# Nanobody variants against a DUF7426 protein

The target was a DUF7426 domain-containing protein from Actinomycetes.

Target sequence: MGAVDFAEWAAPGLELTFGGRTYVVQPPSVAAGRQILAAAIRGEVALGWVPGPVPPEVQEVLDSIGDNHPGLGRDVYEQMVADDVPQASIDRMAYYAVFYWARGREYATNLARLLWSTEGLSGGEKQGPKG

Starting nanobody, numbered sequentially along the chain: QVQLQESGGGLVQPGGSLRLSCAASGYTSSIGQMSWVRQAPGEGREWVSAILLYLGTIYYADSVKGRFTIARDNVKNTLYLLMDSLKSDDTAVYYCARHELVLSGMGLRVIWGQGTQVTVSS

Predicted starting complex, target first:
Amino acid sequence: MGAVDFAEWAAPGLELTFGGRTYVVQPPSVAAGRQILAAAIRGEVALGWVPGPVPPEVQEVLDSIGDNHPGLGRDVYEQMVADDVPQASIDRMAYYAVFYWARGREYATNLARLLWSTEGLSGGEKQGPKG
Amino acid sequence: QVQLQESGGGLVQPGGSLRLSCAASGYTSSIGQMSWVRQAPGEGREWVSAILLYLGTIYYADSVKGRFTIARDNVKNTLYLLMDSLKSDDTAVYYCARHELVLSGMGLRVIWGQGTQVTVSS
Repeated sequence: MGAVDFAEWAAPGLELTFGGRTYVVQPPSVAAGRQILAAAIRGEVALGWVPGPVPPEVQEVLDSIGDNHPGLGRDVYEQMVADDVPQASIDRMAYYAVFYWARGREYATNLARLLWSTEGLSGGEKQGPKG
Repeated sequence: QVQLQESGGGLVQPGGSLRLSCAASGYTSSIGQMSWVRQAPGEGREWVSAILLYLGTIYYADSVKGRFTIARDNVKNTLYLLMDSLKSDDTAVYYCARHELVLSGMGLRVIWGQGTQVTVSS
């Protein structure tokens, strides 16, 4: 029996559109996936979805991230920088990607609406999403 | 920028009570969490209690459960720690802390007060 071609069932990338360009973020490696989950947990602590402090084993993984962007990956991040995407917009897309990979599209989209829409935290009395 | 100032510490006898206050000034948000953390001489910081600001959920460390009560006054923008049945083991500097989101770098910022000393001694 020959090898099975798994390409038909491979996980799709995440498409992020900004400034008339589309960036395709590839599914993370196993190592990046661990960093992504750690970053999501840190974010949930910061949001007040779960109590702190960040668990020590999670903090060890966070320390390994350094200046990297595991949600976007190196290639996409460097492309955004080369395209002169504003740092604040890169930060938001990186944050979205972390929660997209860790928790899924619905969670990430709801969080983005809470944090960055005019009807979210900036517009008046609002309720945040539940975990 | 949030700034935190603790007060209410002091010297008490075993079995006594104290109320600590943490006044928050500057920007405040309906998300994040506020907590009490203590540090005894020669030891690391020990988490004591937290309140999740949006949900209102309250947590206590096992070592203080049933003796300490965390409370919040939204009008005064002040967090309290009511400490009853104090023991010598509770002697520490008590810090108020706020965990908040930093969008730059996918970050978590912890803002600390300067601390207030609690000494339980006869």

All structures here were modeled, and every effect on binding is an estimate that no experiment has tested.

## CDR1, CDR2 and the base of CDR3

With I31W/Y54T, the nanobody was predicted to be a poorer binder than the starting design, which remained the incumbent. Ile31 in CDR1 had rested against target Leu121, while Tyr54 in CDR2 had no consistent partner. The mutant could not be placed reliably on the target, and neither mutation could be blamed alone.

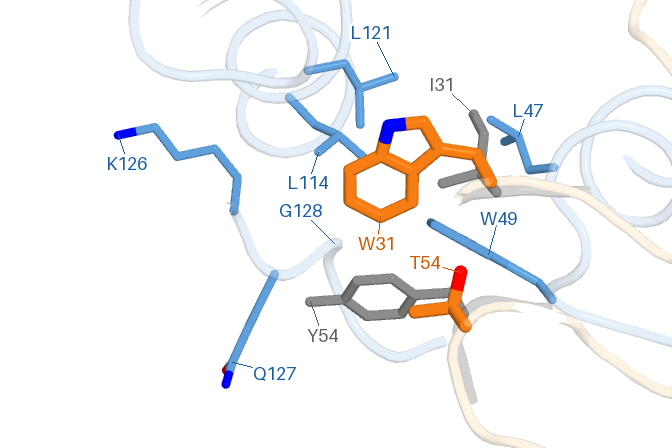
I31W/Y54T overlaid on the starting pose near target Trp49, Leu114 and Leu121, with old side chains gray, new ones orange and target residues blue. The close-ups each come from a single predicted structure, whose polar contacts are dashed; the description keeps to bonds found in a majority of the models.

Checked in silico, H99I looked like a downgrade. His99, at the base of CDR3, had only grazed target Val45, Ala46 and Pro53, and the isoleucine design had no well-defined binding mode. Such light contacts did not explain the loss, though the histidine may have helped support the loop.

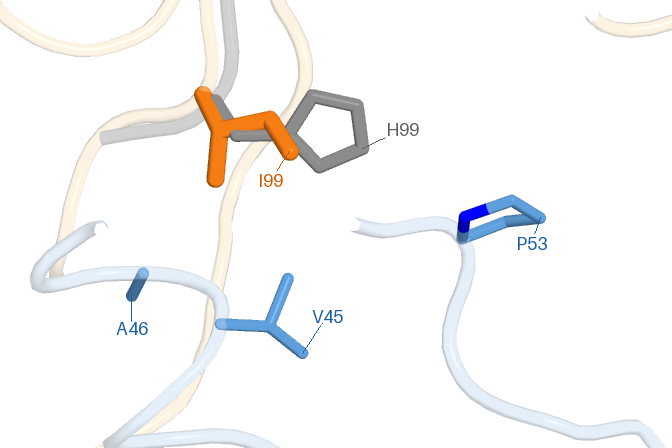
H99I overlaid on the starting pose beside target Val45, Ala46 and Pro53.

## CDR3 on the helices, CDR2 on the target loop

L103M/L108M was predicted to make the nanobody bind more strongly, and this design became the incumbent. In CDR3, Met108 lay against target Arg42, Val45 and Ala46, as the leucine had, while Met103 gave up the contact Leu103 had made with target Tyr95. Flexible, unbranched methionine may have fitted the helical surface better at 108, but the contacts showed no obvious gain and neither mutation was tested alone.

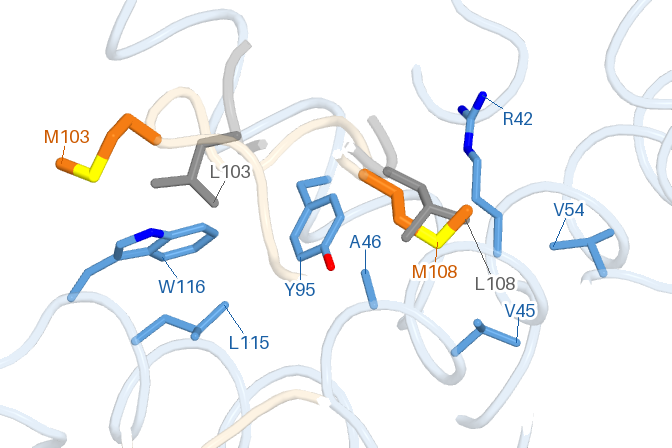
L103M/L108M with target Arg42, Val45, Ala46 and Tyr95.

Against the new incumbent, Y27F/Y54I lost heavily on predicted binding. Tyr27 in CDR1 had no stable contact, but Tyr54 now leaned on target Trp49. The mutant gave no dependable pose. Losing the packing between those aromatic rings was a plausible cause, although removing the Tyr27 hydroxyl could also have mattered.

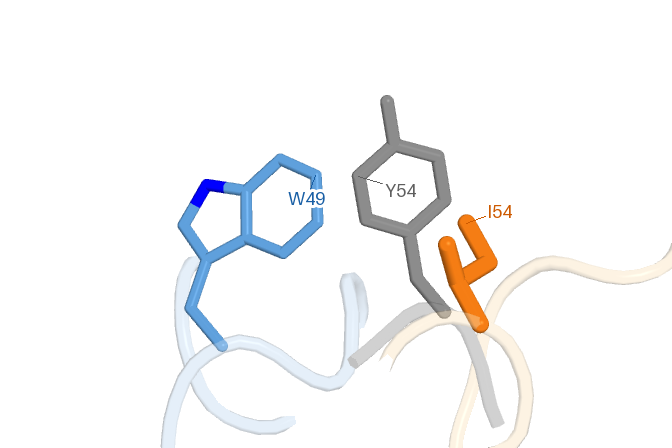
Y54I overlaid on the incumbent's pose beside target Trp49.

According to the model, Y59I/L101V greatly diminished binding. Tyr59 in CDR2 had covered target Pro51, and Leu101 in CDR3 had reached target Ala46, Tyr95 and Leu115. Where the replacements sat was uncertain. An aromatic face suits a proline ring, so isoleucine may have been a poor substitute at 59, but its effect could not be separated from the valine's.

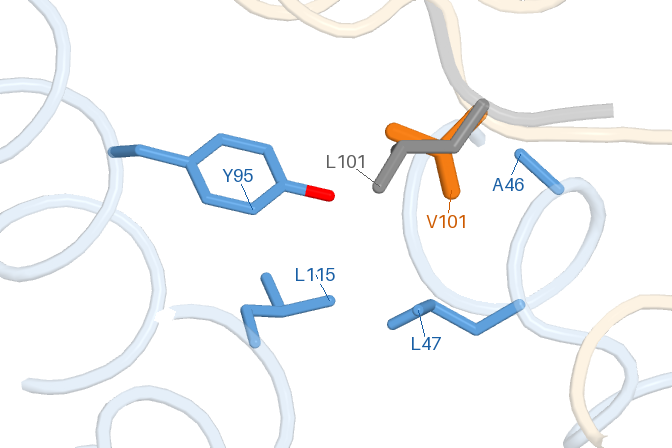
L101V among target Ala46, Leu47, Tyr95 and Leu115.

Y54L/M106F gave what was expected to be a much poorer binder than the incumbent. Binder Tyr54 had contacted target Trp49, and Met106 in CDR3 had touched target Ala94. No convincing complex emerged. The design both removed a ring from CDR2 and put a rigid one in place of a pliable CDR3 side chain, and either change could have spoiled the fit.

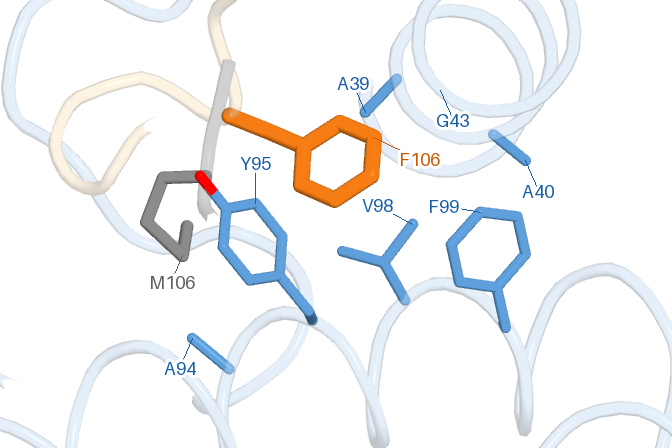
M106F near target Ala39, Ala94, Tyr95, Val98 and Phe99.

H99I, modeled this time on the incumbent carrying L103M/L108M, looked like a large downgrade. Here binder His99 had been packed against target Val45, and isoleucine again left the pose unresolved. Losses in both backgrounds suggested that a hydrophobic, beta-branched residue could not stand in for the flat, polar imidazole.

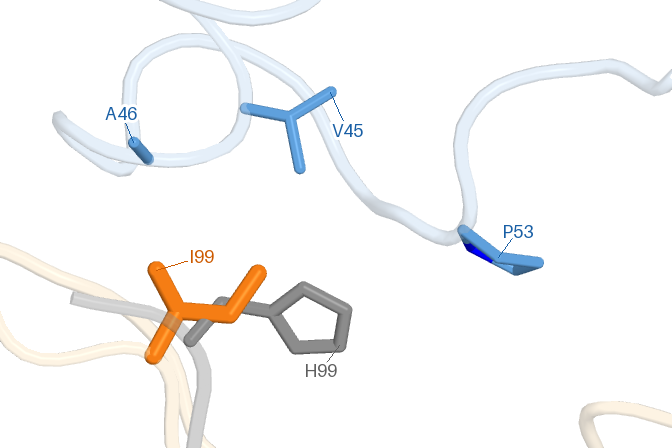
H99I overlaid on the incumbent's pose near target Val45, Ala46 and Pro53.

Y59L was predicted to render the nanobody a weaker binder than the incumbent. It removed the ring that lay on target Pro51, and the leucine could not be positioned with confidence. As a single mutation, it was the clearest evidence that this proline was better served by tyrosine than by an aliphatic side chain.

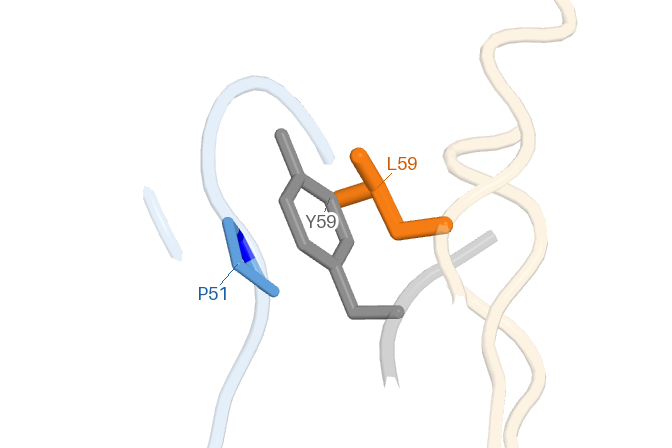
Y59L beside target Pro51.

Set against the incumbent, I31N/Y54L fell far behind in computed binding. Binder Ile31 and Tyr54 had met target Leu121 and Trp49, respectively, and their replacements had no trustworthy placement. A polar amide is an unlikely partner for leucine, and the aromatic pairing was gone as well. Every design that replaced Tyr54 had fared worse, though always with a second mutation present.

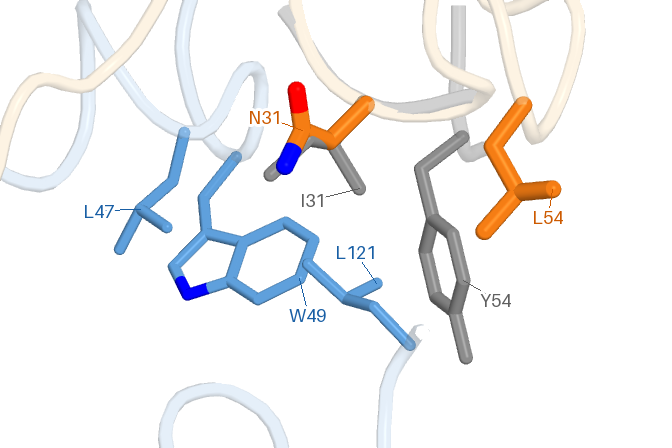
I31N/Y54L overlaid on the incumbent's pose with target Leu47, Trp49 and Leu121.

## Around target Ala46 and Leu47

The model indicated that L101P greatly enhanced binding, and the mutation was carried forward. Binder Leu101 had spanned target Ala46, Tyr95 and Leu115, whereas the compact proline sat on Ala46 and Leu47. Elsewhere, binder Tyr54 picked up target Leu114 and Leu121, and binder Met108 reached target Val54. Proline restricts the backbone, so it may have held CDR3 in a shape that seated the wider interface better.

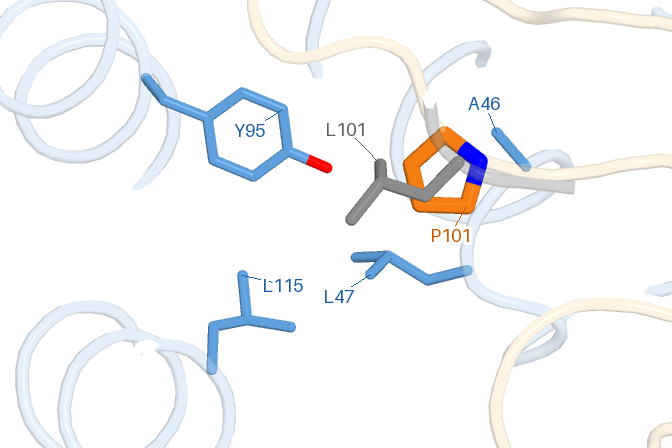
L101P with target Ala46, Leu47, Tyr95 and Leu115.

With G32M/E100L, the nanobody was predicted to bind far more poorly than the Pro101 incumbent. Gly32 in CDR1 had formed a main-chain hydrogen bond with the backbone of target Leu47, while Glu100 in CDR3 only brushed target Ala46. The mutant's orientation was unclear. A side chain at 32 may have obstructed that close backbone approach, and losing the glutamate may have carried its own cost.

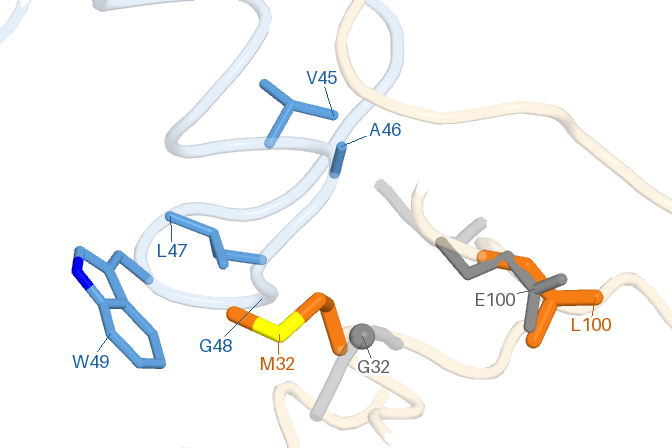
G32M/E100L overlaid on the incumbent's pose along target Val45 to Trp49.

Tested computationally, E100D appeared to be a major downgrade. Aspartate kept the charge and skimmed target Ala46 just as glutamate had, and binder Met103 even gained a contact with target Leu115. The contacts therefore did not account for the result.

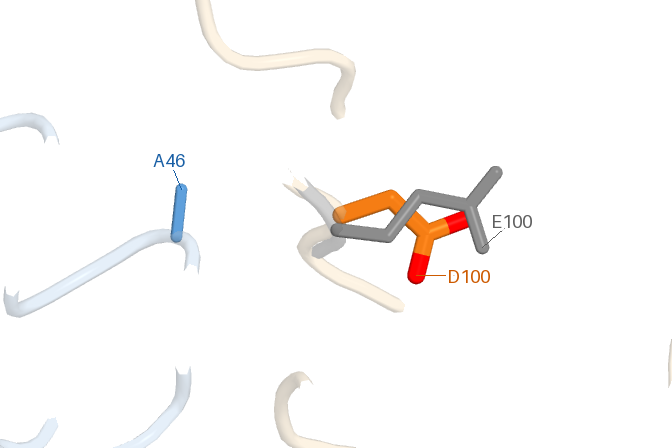
E100D next to target Ala46.

## The target loop around Pro51

G32R/Y59L was expected to leave the nanobody binding far more weakly than the incumbent. It put a long, charged side chain where binder Gly32 had hydrogen-bonded to target Leu47, and took the Tyr59 ring off target Pro51. No reliable arrangement was found. Y59L had already been unfavorable alone in an earlier background, and crowding at 32 may have added to the damage.

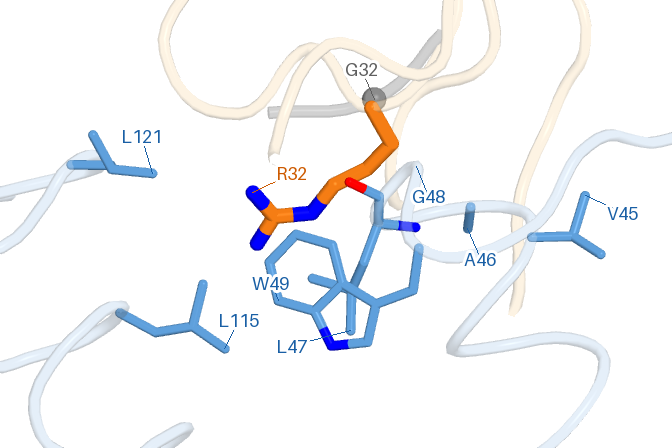
G32R overlaid on the incumbent's pose near target Leu47, Gly48, Trp49 and Leu121.

Compared with the incumbent, L52I lost by a wide margin in predicted binding. Leu52 in CDR2 had nestled against target Gly48 and Val50, and the isoleucine design could not be docked with any certainty. The two residues have the same size and similar hydrophobicity, so the loss pointed to shape: branching nearer the backbone probably fitted this spot poorly.

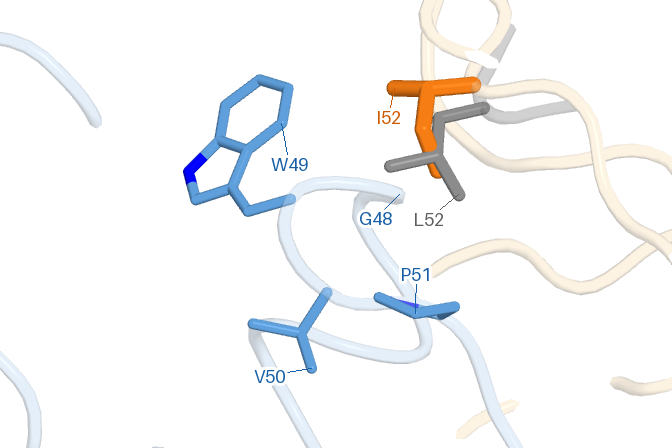
L52I against target Gly48, Trp49, Val50 and Pro51.

By the model's estimate, Y27Q/Q33Y sharply reduced binding. Binder Tyr27 had no regular partner, but Gln33 in CDR1 had hydrogen-bonded to the backbone of target Val45, Val50 and Gly52 while touching Pro51. The new contacts could not be assigned. A bulky tyrosine could hardly reproduce the amide's network, making Q33Y the likelier cause, though it was not isolated.

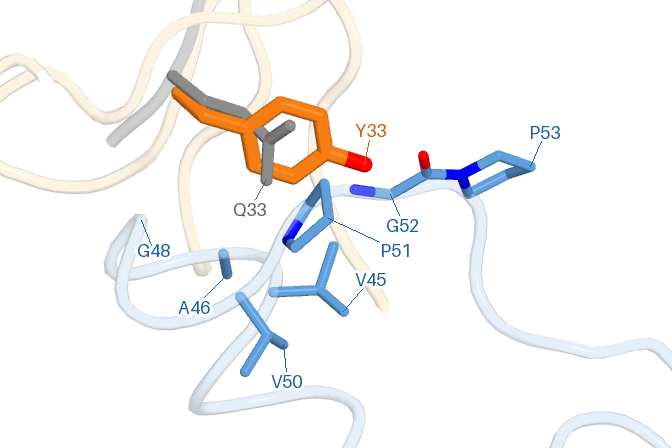
Q33Y overlaid on the incumbent's pose among target Val45, Val50, Pro51 and Gly52.

## CDR3 from tip to base

Y59S/M106W produced a much poorer predicted binder than the incumbent. Binder Tyr59 had lain over target Pro51, while Met106 had by now settled against target Tyr95 and Val98, its backbone hydrogen-bonded to target Arg42. The mutant had no settled pose. Serine offered little surface to the proline, and tryptophan may have been too bulky for the methionine's site.

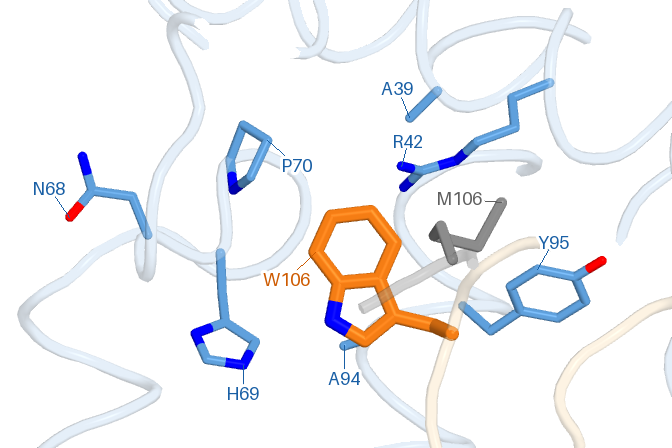
M106W near target Ala39, Arg42, Ala94 and Tyr95.

In silico, M103I/S104R looked like a large upgrade, and this design became the incumbent. Binder Met103 had contacted only target Tyr95, whereas Ile103 fitted among Asp91, Arg92, Tyr95 and Trp116. Binder Ser104 had scarcely reached target Asp91, but Arg104 lay along both Gln87 and Asp91. Fuller packing and a positive charge near the aspartate could each have helped, although no salt bridge was assigned and the mutations were only tested together.

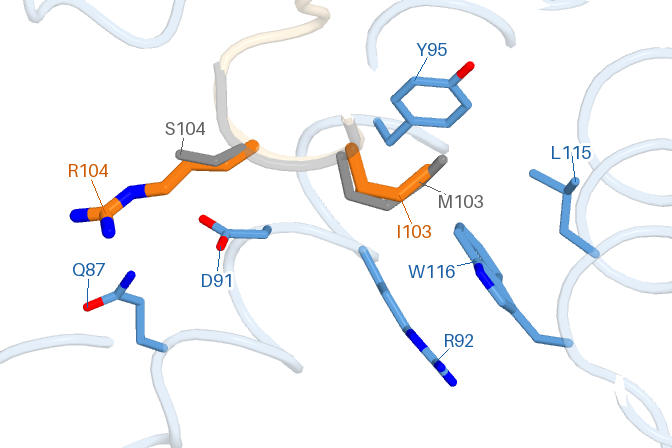
M103I/S104R with target Gln87, Asp91, Arg92, Tyr95 and Trp116.

E100D, made in this new incumbent, was predicted to weaken binding severely. Binder Glu100 still had only a glancing contact with target Ala46, and this time the aspartate design lacked a credible pose. The repeated loss suggested that glutamate's extra length mattered, perhaps to the conformation of CDR3 itself.

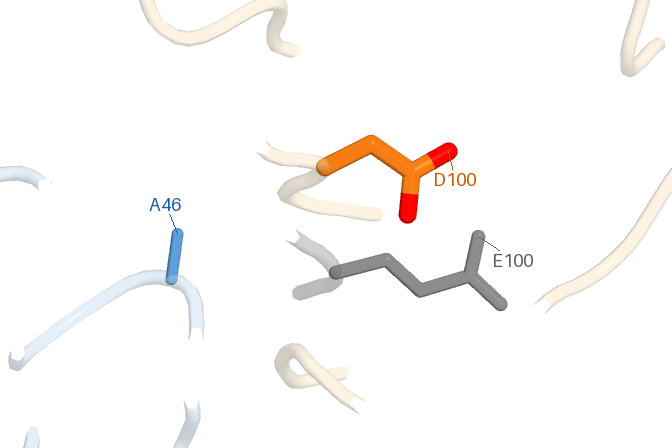
E100D shown with target Ala46.

## What the target wants from a binder

The best design overall carried L101P/L103I/S104R/L108M relative to the start and was predicted to bind far better, with a confidently modeled interface.

Its sequence: QVQLQESGGGLVQPGGSLRLSCAASGYTSSIGQMSWVRQAPGEGREWVSAILLYLGTIYYADSVKGRFTIARDNVKNTLYLLMDSLKSDDTAVYYCARHEPVIRGMGMRVIWGQGTQVTVSS

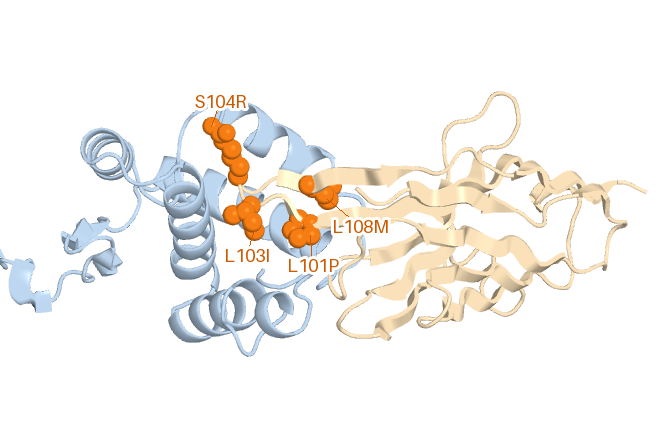
The whole final complex, with the target pale blue, the binder pale orange and side chains that differ from the start as orange spheres.

Along the target stretch from Val45 to Gly52, the predictions favored keeping the CDR1 and CDR2 residues in place: glycine at binder position 32 for a close backbone approach, glutamine at 33 for hydrogen bonds to the target's main chain, leucine at 52 for shape, and tyrosine at 59 over target Pro51. Binder Tyr54 on target Trp49 and Leu114, and binder Ile31 on target Leu121, extended the hydrophobic surface. Of these positions, only 52 and 59 were tested singly.

On the target's helices, the predictions favored a CDR3 with proline at 101, the one gain traced to a single mutation. They also favored isoleucine at 103 against target Tyr95 and Trp116, together with arginine at 104 beside target Asp91. Flexible methionines completed this face, with 106 against target Ala39, Tyr95, Val98 and Phe99, and 108 against target Arg42, Val45 and Ala46.

The predictions disfavored designs with large side chains at binder position 32, aromatic rings at 33 or 106, or no ring at 54 or 59. They also argued against treating a conservative or barely contacting change as safe, since L52I, H99I and E100D each lowered predicted binding on their own.